# Antibody Fv variants against L-rhamnose mutarotase from an Acidobacteriota bacterium

Target sequence: MRQAFILTIRPGMEERYRETHRAVWPELIVEASRAGIRNHSSFVNGRTVFVYVEADNIDEANEKLMQVPIKLRWNKFMEDILEPGSTPLEEVFHMD

Starting Fv, numbered sequentially along each chain: VH: QVQLLESGAVLARPGTSVKISCKASGFDITLFLMHWVKQRPGQGLEWIGGNYLGNGMTMYDPKFQGRVTITADTSTSTVFMELSSLRSEDTAVYYCARHDDLGMDYWGQGTLVTVSS VL: DIQMTQSPSSLSASVGDRVTITCKASQDIVDLLSWYQQKPEKAPKSLIYYADELEDGVPSRFSGSGSGTDYTLTISSLQPEDFATYYCLQSKSLPATFGGGTKVEIK

In silico complex, binder last:
């Protein structure tokens, strides 16, 4: 299954977002993989972030990951960098 | 019961290689980040590297990169660390450790490597 | 690399004393700091993770505090079994780095 969404970087935090994502916490990467997340990519244009993720079951993977302490710490850490909320994107084309 | 059992002490000559094993029981090594830690006699702890088999991630301290290789055999539930081009400063105890979501919770007993000419 | 400066390198204290050990990181490690206890010729034992969370089975006289770059391990009432060397570890960035250690000796 595939999911995409948009996040918004807070004004003045564009470089901070890039810095934190050049070196994502190693434990967070491990725990995301354990929850079933694969092929996580974040793309940036200005203050706009496009996120793409894959998992066998997106809702199940997200539910598992939201119970993991390192993910909760990451989300708290990102509150000063990202505006709250996300904009889901509709998949309109896929090719294998 | 979670246990990590390391291979026995090694006496090695400079310029050779050593491969240390860390056999896990009581858990699935593919679900945990596994670490290797060095301690020279009378000295502190030094992180060498680790691996997470779930996504194929392997990490090394740059000070050891090029001389250390971390591998695993899931059929025997064993993680390995190979150190090449041995020098006298490689004389140390080498620990493997399991990392859960809370930290390095289980450690091997340590493997003494002695490098002497 | 993130450098961890641990102090003091050694100390002596009496049973019942309050003991404080500090670690300073060369940059913000966002509470991704753990504390380990090592007795002579033994593997380290985990005490505290995420700066202030106690591992199961660790006595409540152990506590962790701090944020940003400055972190502290406190033993509120030193016991004879607390004779050991203590290490902090940052796991925010690779390579993970230990502090230099603090040897605690009981008078």
């Amino acid at each position: 299954m595939r999911q995409a969404f948009i996040l918004t970087i807070r004004p003045g935090m564009e470089e901070r977002y890039r810095e934190t994502h050049r070196a994502v916490w190693p434990e967070l990467i491990v725990e995301a993989s354990r929850a079933g997340i694969r092929n996580h990519s974040s793309f940036v244009n200005g203050r706009t972030v496009f996120v793409y993720v894959e998992a066998d079951n997106i809702d199940e993977a997200n539910e598992k990951l939201m119970q993991v302490p390192i993910k909760l710490r990451w989300n708290k850490f990102m509150e000063d960098i990202l505006e709250p909320g996300s904009t889901p994107l509709e998949e309109v084309f896929h090719m294998d | 019961q979670v246990q990590l059992l390391e291979s026995g002490a090694v006496l090695a000559r400079p310029g050779t290689s050593v491969k240390i094993s860390c056999k896990a029981s009581g858990f699935d090594i593919t679900l945990f980040l596994m670490h290797w830690v060095k301690q020279r006699p009378g000295q502190g702890l030094e992180w060498i590297g680790g691996n997470y088999l779930g996504n194929g991630m392997t990490m090394y301290d740059p000070k050891f990169q090029g001389r250390v290789t971390i591998t695993a055999d899931t059929s025997t539930s064993t993680v390995f660390m190979e150190l090449s081009s041995l020098r006298s400063e490689d004389t140390a105890v080498y620990y493997c450790a399991r990392h859960d979501d809370l930290g390095m919770d289980y450690w091997g007993q340590g493997t003494l490597v002695t490098v002497s000419s | 690399d993130i450098q961890m400066t641990q102090s003091p390198s050694s100390l002596s204290a009496s049973v019942g004393d309050r003991v404080t050990i500090t670690c300073k990181a060369s940059q913000d490690i966002v509470d991704l700091l753990s504390w380990y206890q090592q007795k002579p010729e033994k593997a380290p034992k985990s005490l505290i993770y995420y700066a202030d969370e106690l591992e199961d089975g660790v006595p409540s006289r152990f506590s962790g505090s701090g944020s940003g770059t400055d972190y502290t391990l406190t033993i509120s009432s030193l016991q004879p079994e607390d004779f050991a060397t203590y290490y902090c570890l940052q796991s925010k960035s690779l390579p993970a780095t230990f502090g230099g250690g603090t040897k605690v000796e009981i008078k």

All structures and outcomes here are computed predictions, not laboratory measurements.

## The light-chain loops and their heavy-chain partners

Variant 1 made heavy-chain Asn55Tyr + light-chain Leu32Ala. Asn55, in CDR-H2, had rested against target Ser33, and Leu32, in CDR-L1, against target Trp25 and Ile70. The variant was expected to be a much weaker binder than the starting design. It had no reliable pose, perhaps because alanine could not fill the leucine's hydrophobic site, though the bulky tyrosine may also have interfered.

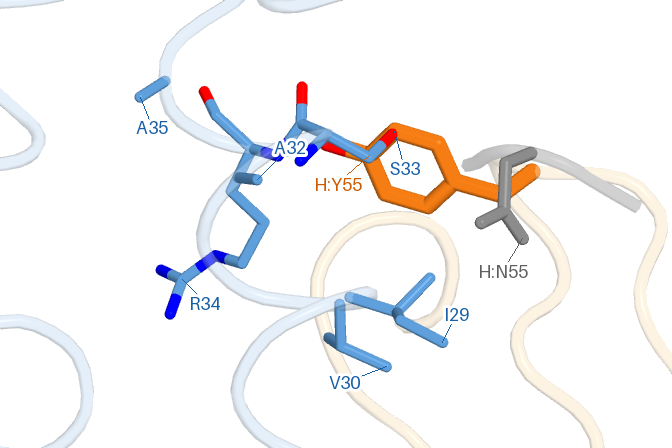
Heavy-chain Asn55Tyr is laid onto the earlier pose near target Ser33 and Arg34, with the old side chain gray, the new one orange and target residues blue. Each close-up shows one of several predicted models, with close polar atoms joined by dashes; the text counts only contacts that most of the models share.

Variant 2, light-chain Val30Ala + Leu32Gly, shortened the residues that together covered target Trp25, Ile70 and Phe77. Predicted affinity was far lower. The Fv found no dependable placement, plausibly because too little nonpolar surface remained to bury against this patch.

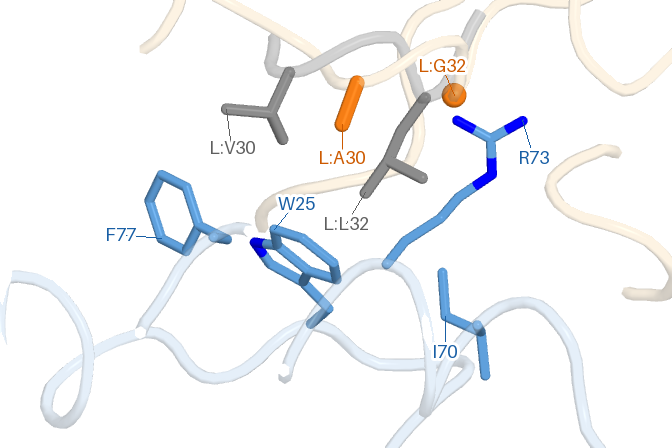
Light-chain Val30Ala + Leu32Gly is shown with target Trp25, Ile70, Arg73 and Phe77.

Variant 3 carried light-chain Asp31Ile + Tyr50Arg. Asp31 had formed a salt bridge with target Arg73, while Tyr50, in CDR-L2, hydrogen-bonded to target Glu27 and lay against Pro69, Ile70 and Arg73. The pair was computed to be strongly unfavorable, and the pose became uncertain. Removing an acid and adding a positive charge beside Arg73 probably replaced attraction with repulsion.

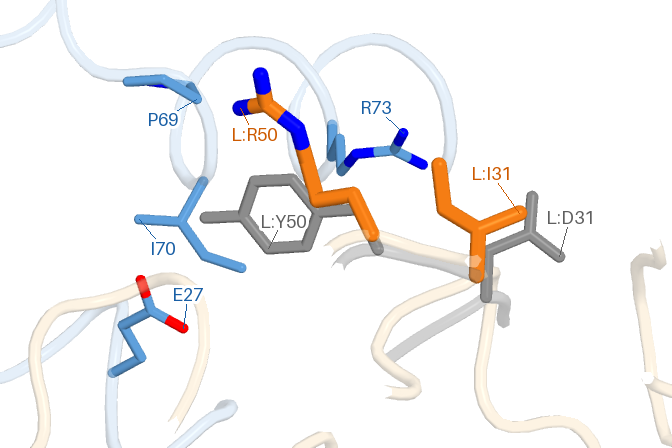
Light-chain Asp31Ile + Tyr50Arg is overlaid on the earlier pose beside target Glu27, Pro69, Ile70 and Arg73.

Variant 4 combined heavy-chain Asp101Ser + light-chain Asp52Phe. Asp101, in CDR-H3, had only grazed target Glu27, Glu31 and Pro69, and Asp52 had no consistent contact. Predicted affinity was essentially unchanged, and the starting design remained the running best. Serine stayed peripheral and phenylalanine did not engage, so there was apparently little to gain or lose.

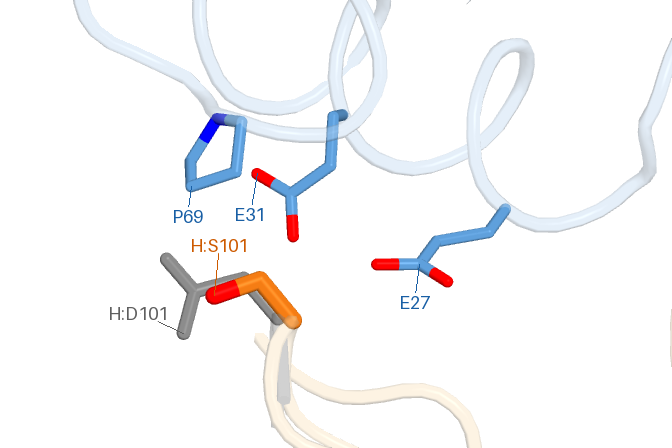
Heavy-chain Asp101Ser is shown near target Glu27, Glu31 and Pro69.

Variant 5 made heavy-chain Leu33Gly + Asn55Arg and light-chain Asp31Ser + Tyr50Ile. The heavy-chain residues had touched target Val30 and Ser33, respectively, and both light-chain residues had engaged target Arg73. The set was expected to reduce affinity sharply. No trustworthy pose emerged, possibly because packing and charge pairing were stripped away together.

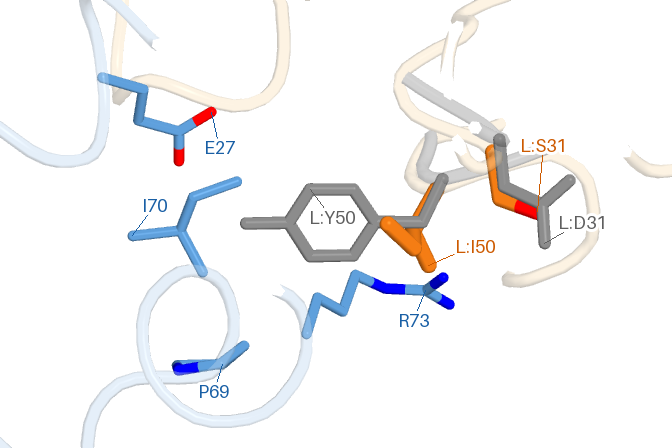
Light-chain Asp31Ser + Tyr50Ile is placed on the earlier pose with target Glu27, Pro69, Ile70 and Arg73.

Variant 6, light-chain Val30Thr + Lys92His, altered CDR-L1 and CDR-L3 residues that lay against target Trp25, with Val30 also reaching Phe77. It was expected to be a weaker binder. Threonine kept the packing and hydrogen-bonded to Trp25, and light-chain Glu53 gained a salt bridge to target Arg73, but histidine only brushed Trp25 and Pro26. The polar gains may not have repaid the loss of lysine's long aliphatic stem against the indole ring.

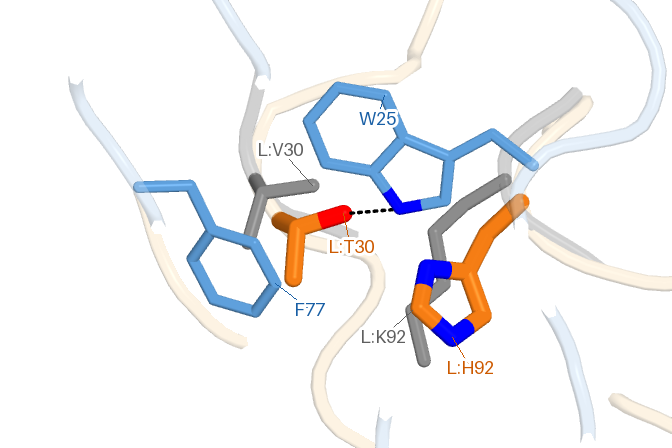
Light-chain Val30Thr + Lys92His is shown beside target Trp25 and Phe77.

Variant 7 paired heavy-chain Asp101Tyr + light-chain Tyr50Asn, replacing a marginal aspartate and the ring that spanned target Glu27, Pro69, Ile70 and Arg73. This was computed to be highly unfavorable, and no clear pose remained. Asparagine offered neither the ring's surface nor a negative charge for Arg73, and the added tyrosine may have crowded the site.

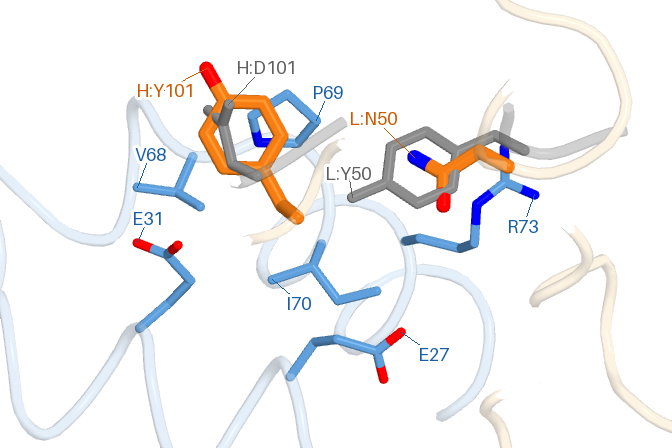
Heavy-chain Asp101Tyr + light-chain Tyr50Asn is shown with target Glu27, Glu31, Pro69, Ile70 and Arg73.

Variant 8 made heavy-chain Gly54Glu + light-chain Tyr50Trp, changing a glycine that skimmed target Ser33 and the same tyrosine beside target Arg73. Predicted affinity was lower. Glutamate stayed marginal and tryptophan retained the tyrosine's contacts. However, light-chain Leu32 lost target Ile70, heavy-chain Tyr52 lost target Arg34, and heavy-chain Asp101 approached the like-charged target Glu31. The larger ring may have unsettled the surrounding fit.

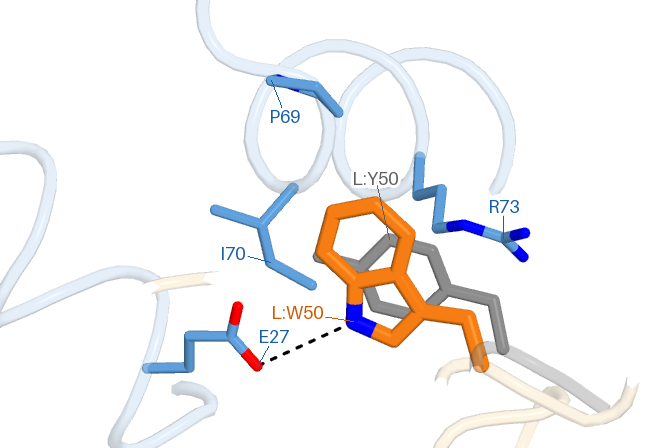
Light-chain Tyr50Trp is shown against target Glu27, Pro69, Ile70 and Arg73.

Variant 9, heavy-chain Asn55Asp + light-chain Tyr50Ile, again changed the residues at target Ser33 and Arg73. It was expected to be a far weaker binder. The pose was unresolved, as in variant 5, which also carried Ile50. Isoleucine's lack of a polar group may have mattered, but both variants also mutated Asn55.

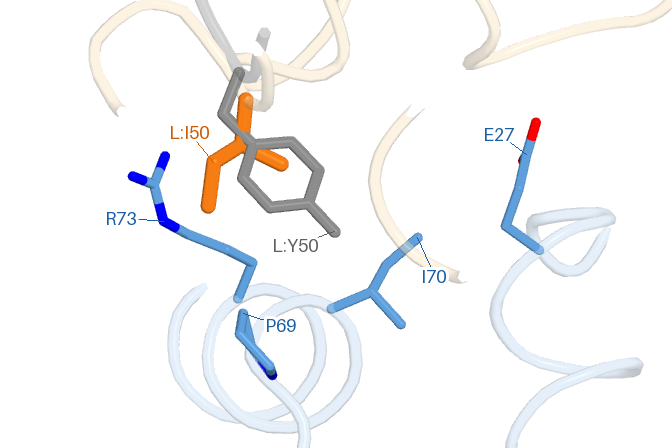
Light-chain Tyr50Ile is shown with target Glu27, Pro69, Ile70 and Arg73.

Variant 10 combined heavy-chain Tyr52Phe with light-chain Leu32Asp + Glu53Leu + Ser91Asn. Tyr52 had covered target Val30, Ser33 and Arg34, and Leu32 target Trp25 and Ile70. Glu53 and Ser91 had only grazed target Arg73 and Pro26, respectively. Predicted affinity was much lower, with no credible pose. Burying a charge in the leucine's hydrophobic site was a likely cost, though it was not tested alone.

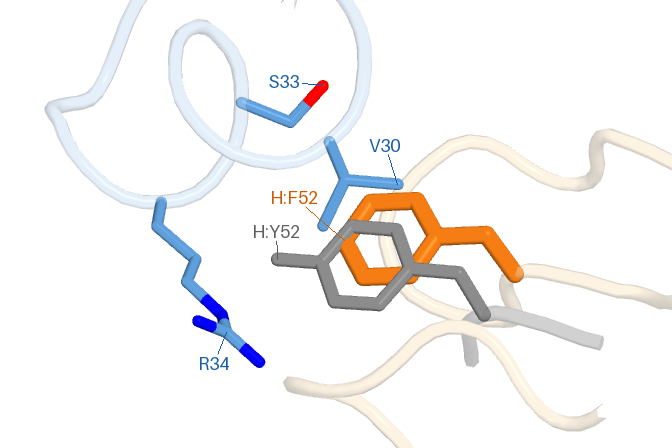
Heavy-chain Tyr52Phe is shown beside target Val30, Ser33 and Arg34.

## The heavy-chain loops and the target helix from Pro26 to Arg34

Variant 11 made heavy-chain Leu31Glu + His99Ser + Asp100Trp and light-chain Asp31Glu. Leu31, in CDR-H1, had made a backbone hydrogen bond to target Arg34. His99 and Asp100 had skimmed target Glu27, and Asp31 had paired with target Arg73. The combination was expected to enhance affinity and became the running best.

Heavy-chain Glu31 kept the backbone bond, Ser99 hydrogen-bonded to Glu27, and Trp100 lay against Arg34. Light-chain Glu31 loosened from Arg73, while light-chain Tyr50 traded its bond to Glu27 for one to the target Ile70 backbone. Heavy-chain Asp101 met target Pro69 but sat near the like-charged target Glu31. Swapping an acid near Glu27 for a neutral ring and adding a hydrogen bond plausibly helped, although no mutation was isolated.

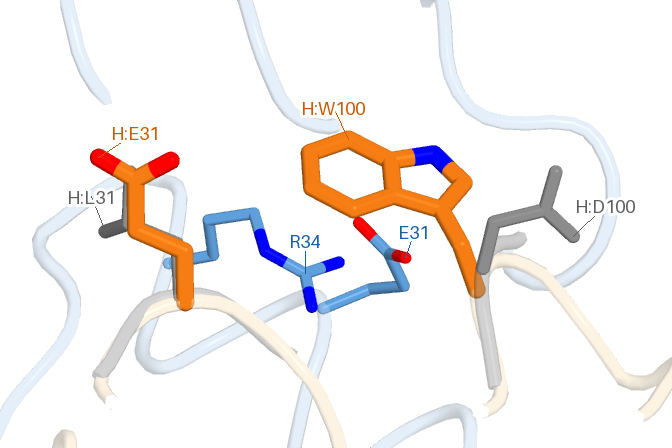
Heavy-chain Leu31Glu + Asp100Trp is shown with target Glu31 and Arg34.

Variant 12 added heavy-chain Leu102Ser + light-chain Leu94Thr. Leu102 had barely reached target Glu27, and Leu94 had rested on target Pro26. Predicted affinity was higher, so this became the running best. Neither new residue made substantial contact, and heavy-chain Asn55 and Trp100 lost their packing. Heavy-chain Asp101, however, exchanged its repulsion with target Glu31 for a salt bridge to target Arg73, suggesting an indirect benefit.

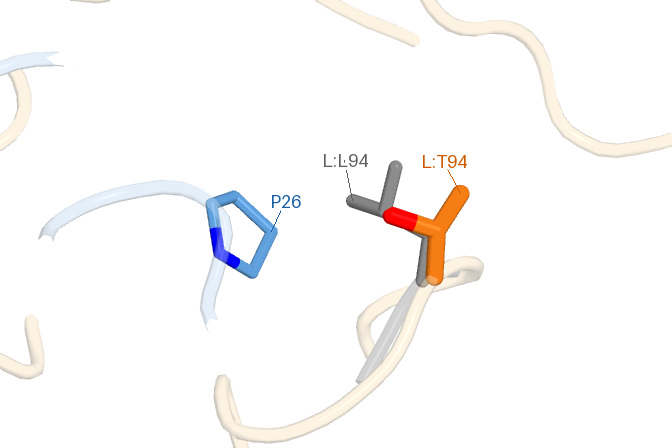
Light-chain Leu94Thr is shown near target Pro26.

Variant 13 made heavy-chain Glu31Tyr + Tyr52Met + Asp101Glu and light-chain Thr94Ile. In the running best, Glu31 had a salt bridge to target Arg34, and Tyr52 covered target Val30 and Ser33. Asp101 bonded to target Glu27 and Arg73, and Thr94 grazed target Pro26. The set was computed to be strongly unfavorable. Tyr31 and Met52 preserved the packing and Ile94 added some on Pro26, but the salt bridges to Arg34 and Arg73 disappeared, probably contributing to the decline.

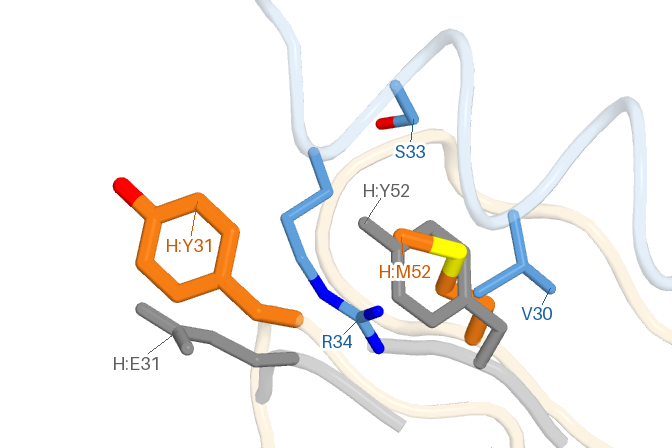
Heavy-chain Glu31Tyr + Tyr52Met is shown with target Val30, Ser33 and Arg34.

## The region around target Arg73

Variant 14 paired heavy-chain Phe32Tyr + light-chain Tyr50Glu. Phe32 had no persistent contact, and Tyr50 now lay against target Arg73. The pair was expected to leave affinity about the same and was not kept. Tyr32 hydrogen-bonded to target Arg34, while Glu50 formed a salt bridge to Arg73 and bonded to the target Ile70 backbone. Heavy-chain Asp101 lost its own bridge to Arg73, so one acid may simply have replaced another.

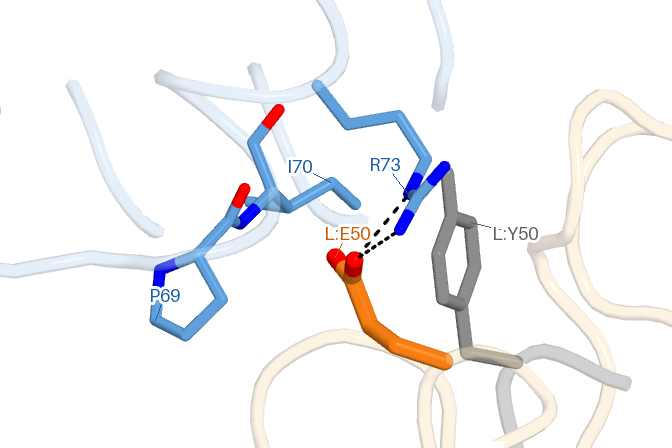
Light-chain Tyr50Glu is shown beside target Pro69, Ile70 and Arg73.

Variant 15 made light-chain Tyr50Glu + Ser91Phe, changing the ring against target Arg73 and a serine at the edge of target Pro26. It was expected to be a stronger binder and became the running best. Phe91 settled onto Pro26, light-chain Glu50 and Glu31 both paired with Arg73, and light-chain Val30 packed against it. Heavy-chain Asp101 moved from Arg73 to a hydrogen bond with the target Ile70 backbone. Since Glu50 had brought no net gain in variant 14, the aromatic contact with proline probably mattered, perhaps jointly with the acid.

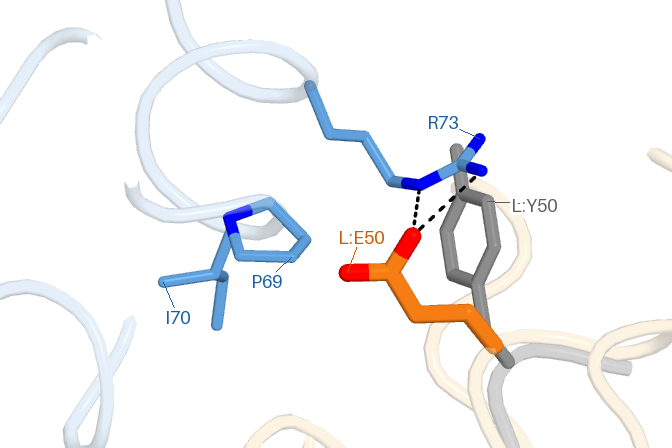
Light-chain Tyr50Glu is shown with target Pro69, Ile70 and Arg73.

## CDR-H2 and the target surface at Val30 and Ser33

Variant 16 made heavy-chain Tyr52Met + Trp100Val. Tyr52 had covered target Val30 and Ser33 and hydrogen-bonded to the serine, while Trp100 only skirted target Glu27, Glu31 and Arg34. The mutations were expected to reduce affinity. Methionine kept the packing and valine reached Arg34, but the bonds to Ser33 and from heavy-chain Asp101 to target Ile70 were lost. Tyrosine's hydroxyl may therefore have been useful.

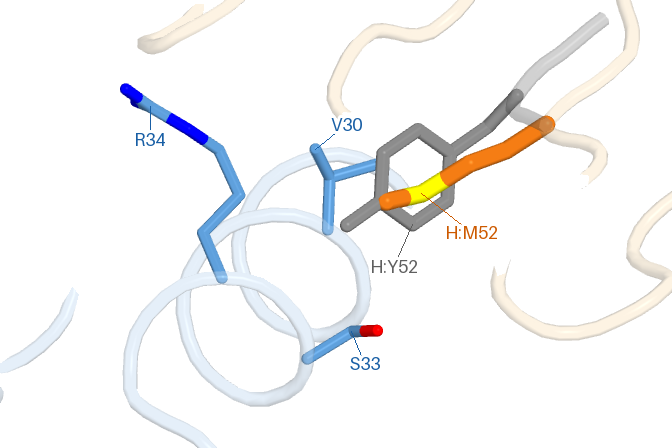
Heavy-chain Tyr52Met is shown near target Val30, Ser33 and Arg34.

Variant 17 combined heavy-chain Tyr52Trp + Met57Leu + Ser99His with light-chain Leu32Phe. Tyr52 and Ser99 had hydrogen-bonded to target Ser33 and Glu27, respectively. Met57 had grazed target Pro26, Ile29 and Val30, and Leu32 had fitted among target Trp25, Ile70 and Arg73. Predicted affinity was far lower. The new residues all made contact, but the pose shifted, the Ser33 bond vanished, and heavy-chain Leu33 left target Val30. Heavy-chain Asp101 lost Ile70 and approached the like-charged Glu27. The bulkier rings probably displaced the Fv.

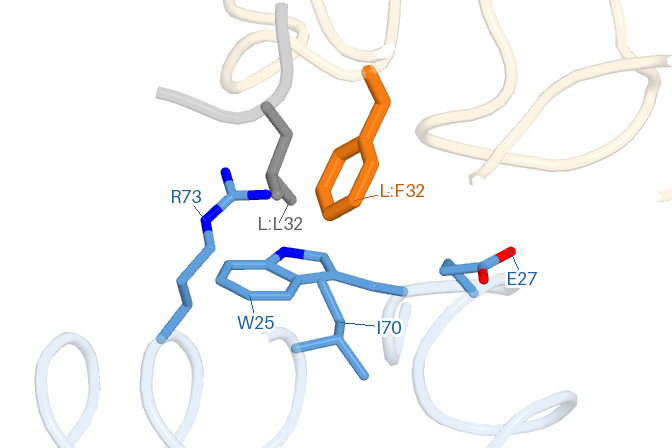
Light-chain Leu32Phe is shown with target Trp25, Glu27, Ile70 and Arg73.

## What the target favors

Variant 15, which carried forward the mutations of variants 11 and 12, was the best overall. Its interface was confidently modelled, and its predicted affinity was far higher than the starting design's.

Final Fv: VH: QVQLLESGAVLARPGTSVKISCKASGFDITEFLMHWVKQRPGQGLEWIGGNYLGNGMTMYDPKFQGRVTITADTSTSTVFMELSSLRSEDTAVYYCARSWDSGMDYWGQGTLVTVSS VL: DIQMTQSPSSLSASVGDRVTITCKASQDIVELLSWYQQKPEKAPKSLIYEADELEDGVPSRFSGSGSGTDYTLTISSLQPEDFATYYCLQFKSTPATFGGGTKVEIK

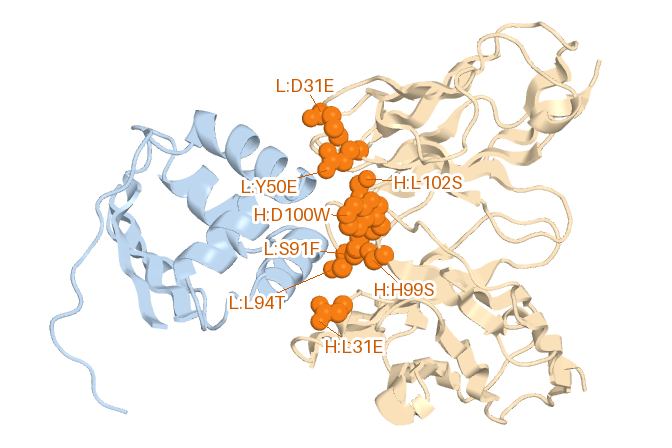
The final complex has the target in pale blue, the binder in pale orange and the side chains that differ from the start as orange spheres.

The predictions favored nonpolar cover for target Trp25, Ile70 and Phe77, supplied by light-chain Val30, Leu32 and the stem of Lys92, with the ring of light-chain Phe91 on target Pro26. They favored acids at the target's arginines: light-chain Glu31 and Glu50 at Arg73, and heavy-chain Glu31 at Arg34. On the heavy chain, Leu33 and Tyr52 covered target Val30, while Tyr52, Ser99 and Asp101 hydrogen-bonded to target Ser33, Glu27 and the Ile70 backbone, respectively.

The predictions disfavored smaller, charged or bulkier residues at light-chain Leu32, replacing heavy-chain Tyr52, and putting arginine, isoleucine, asparagine or tryptophan at light-chain position 50. Acids close to target Glu27 or Glu31 also looked best avoided. Because every variant combined mutations, these preferences for individual positions remain inferences.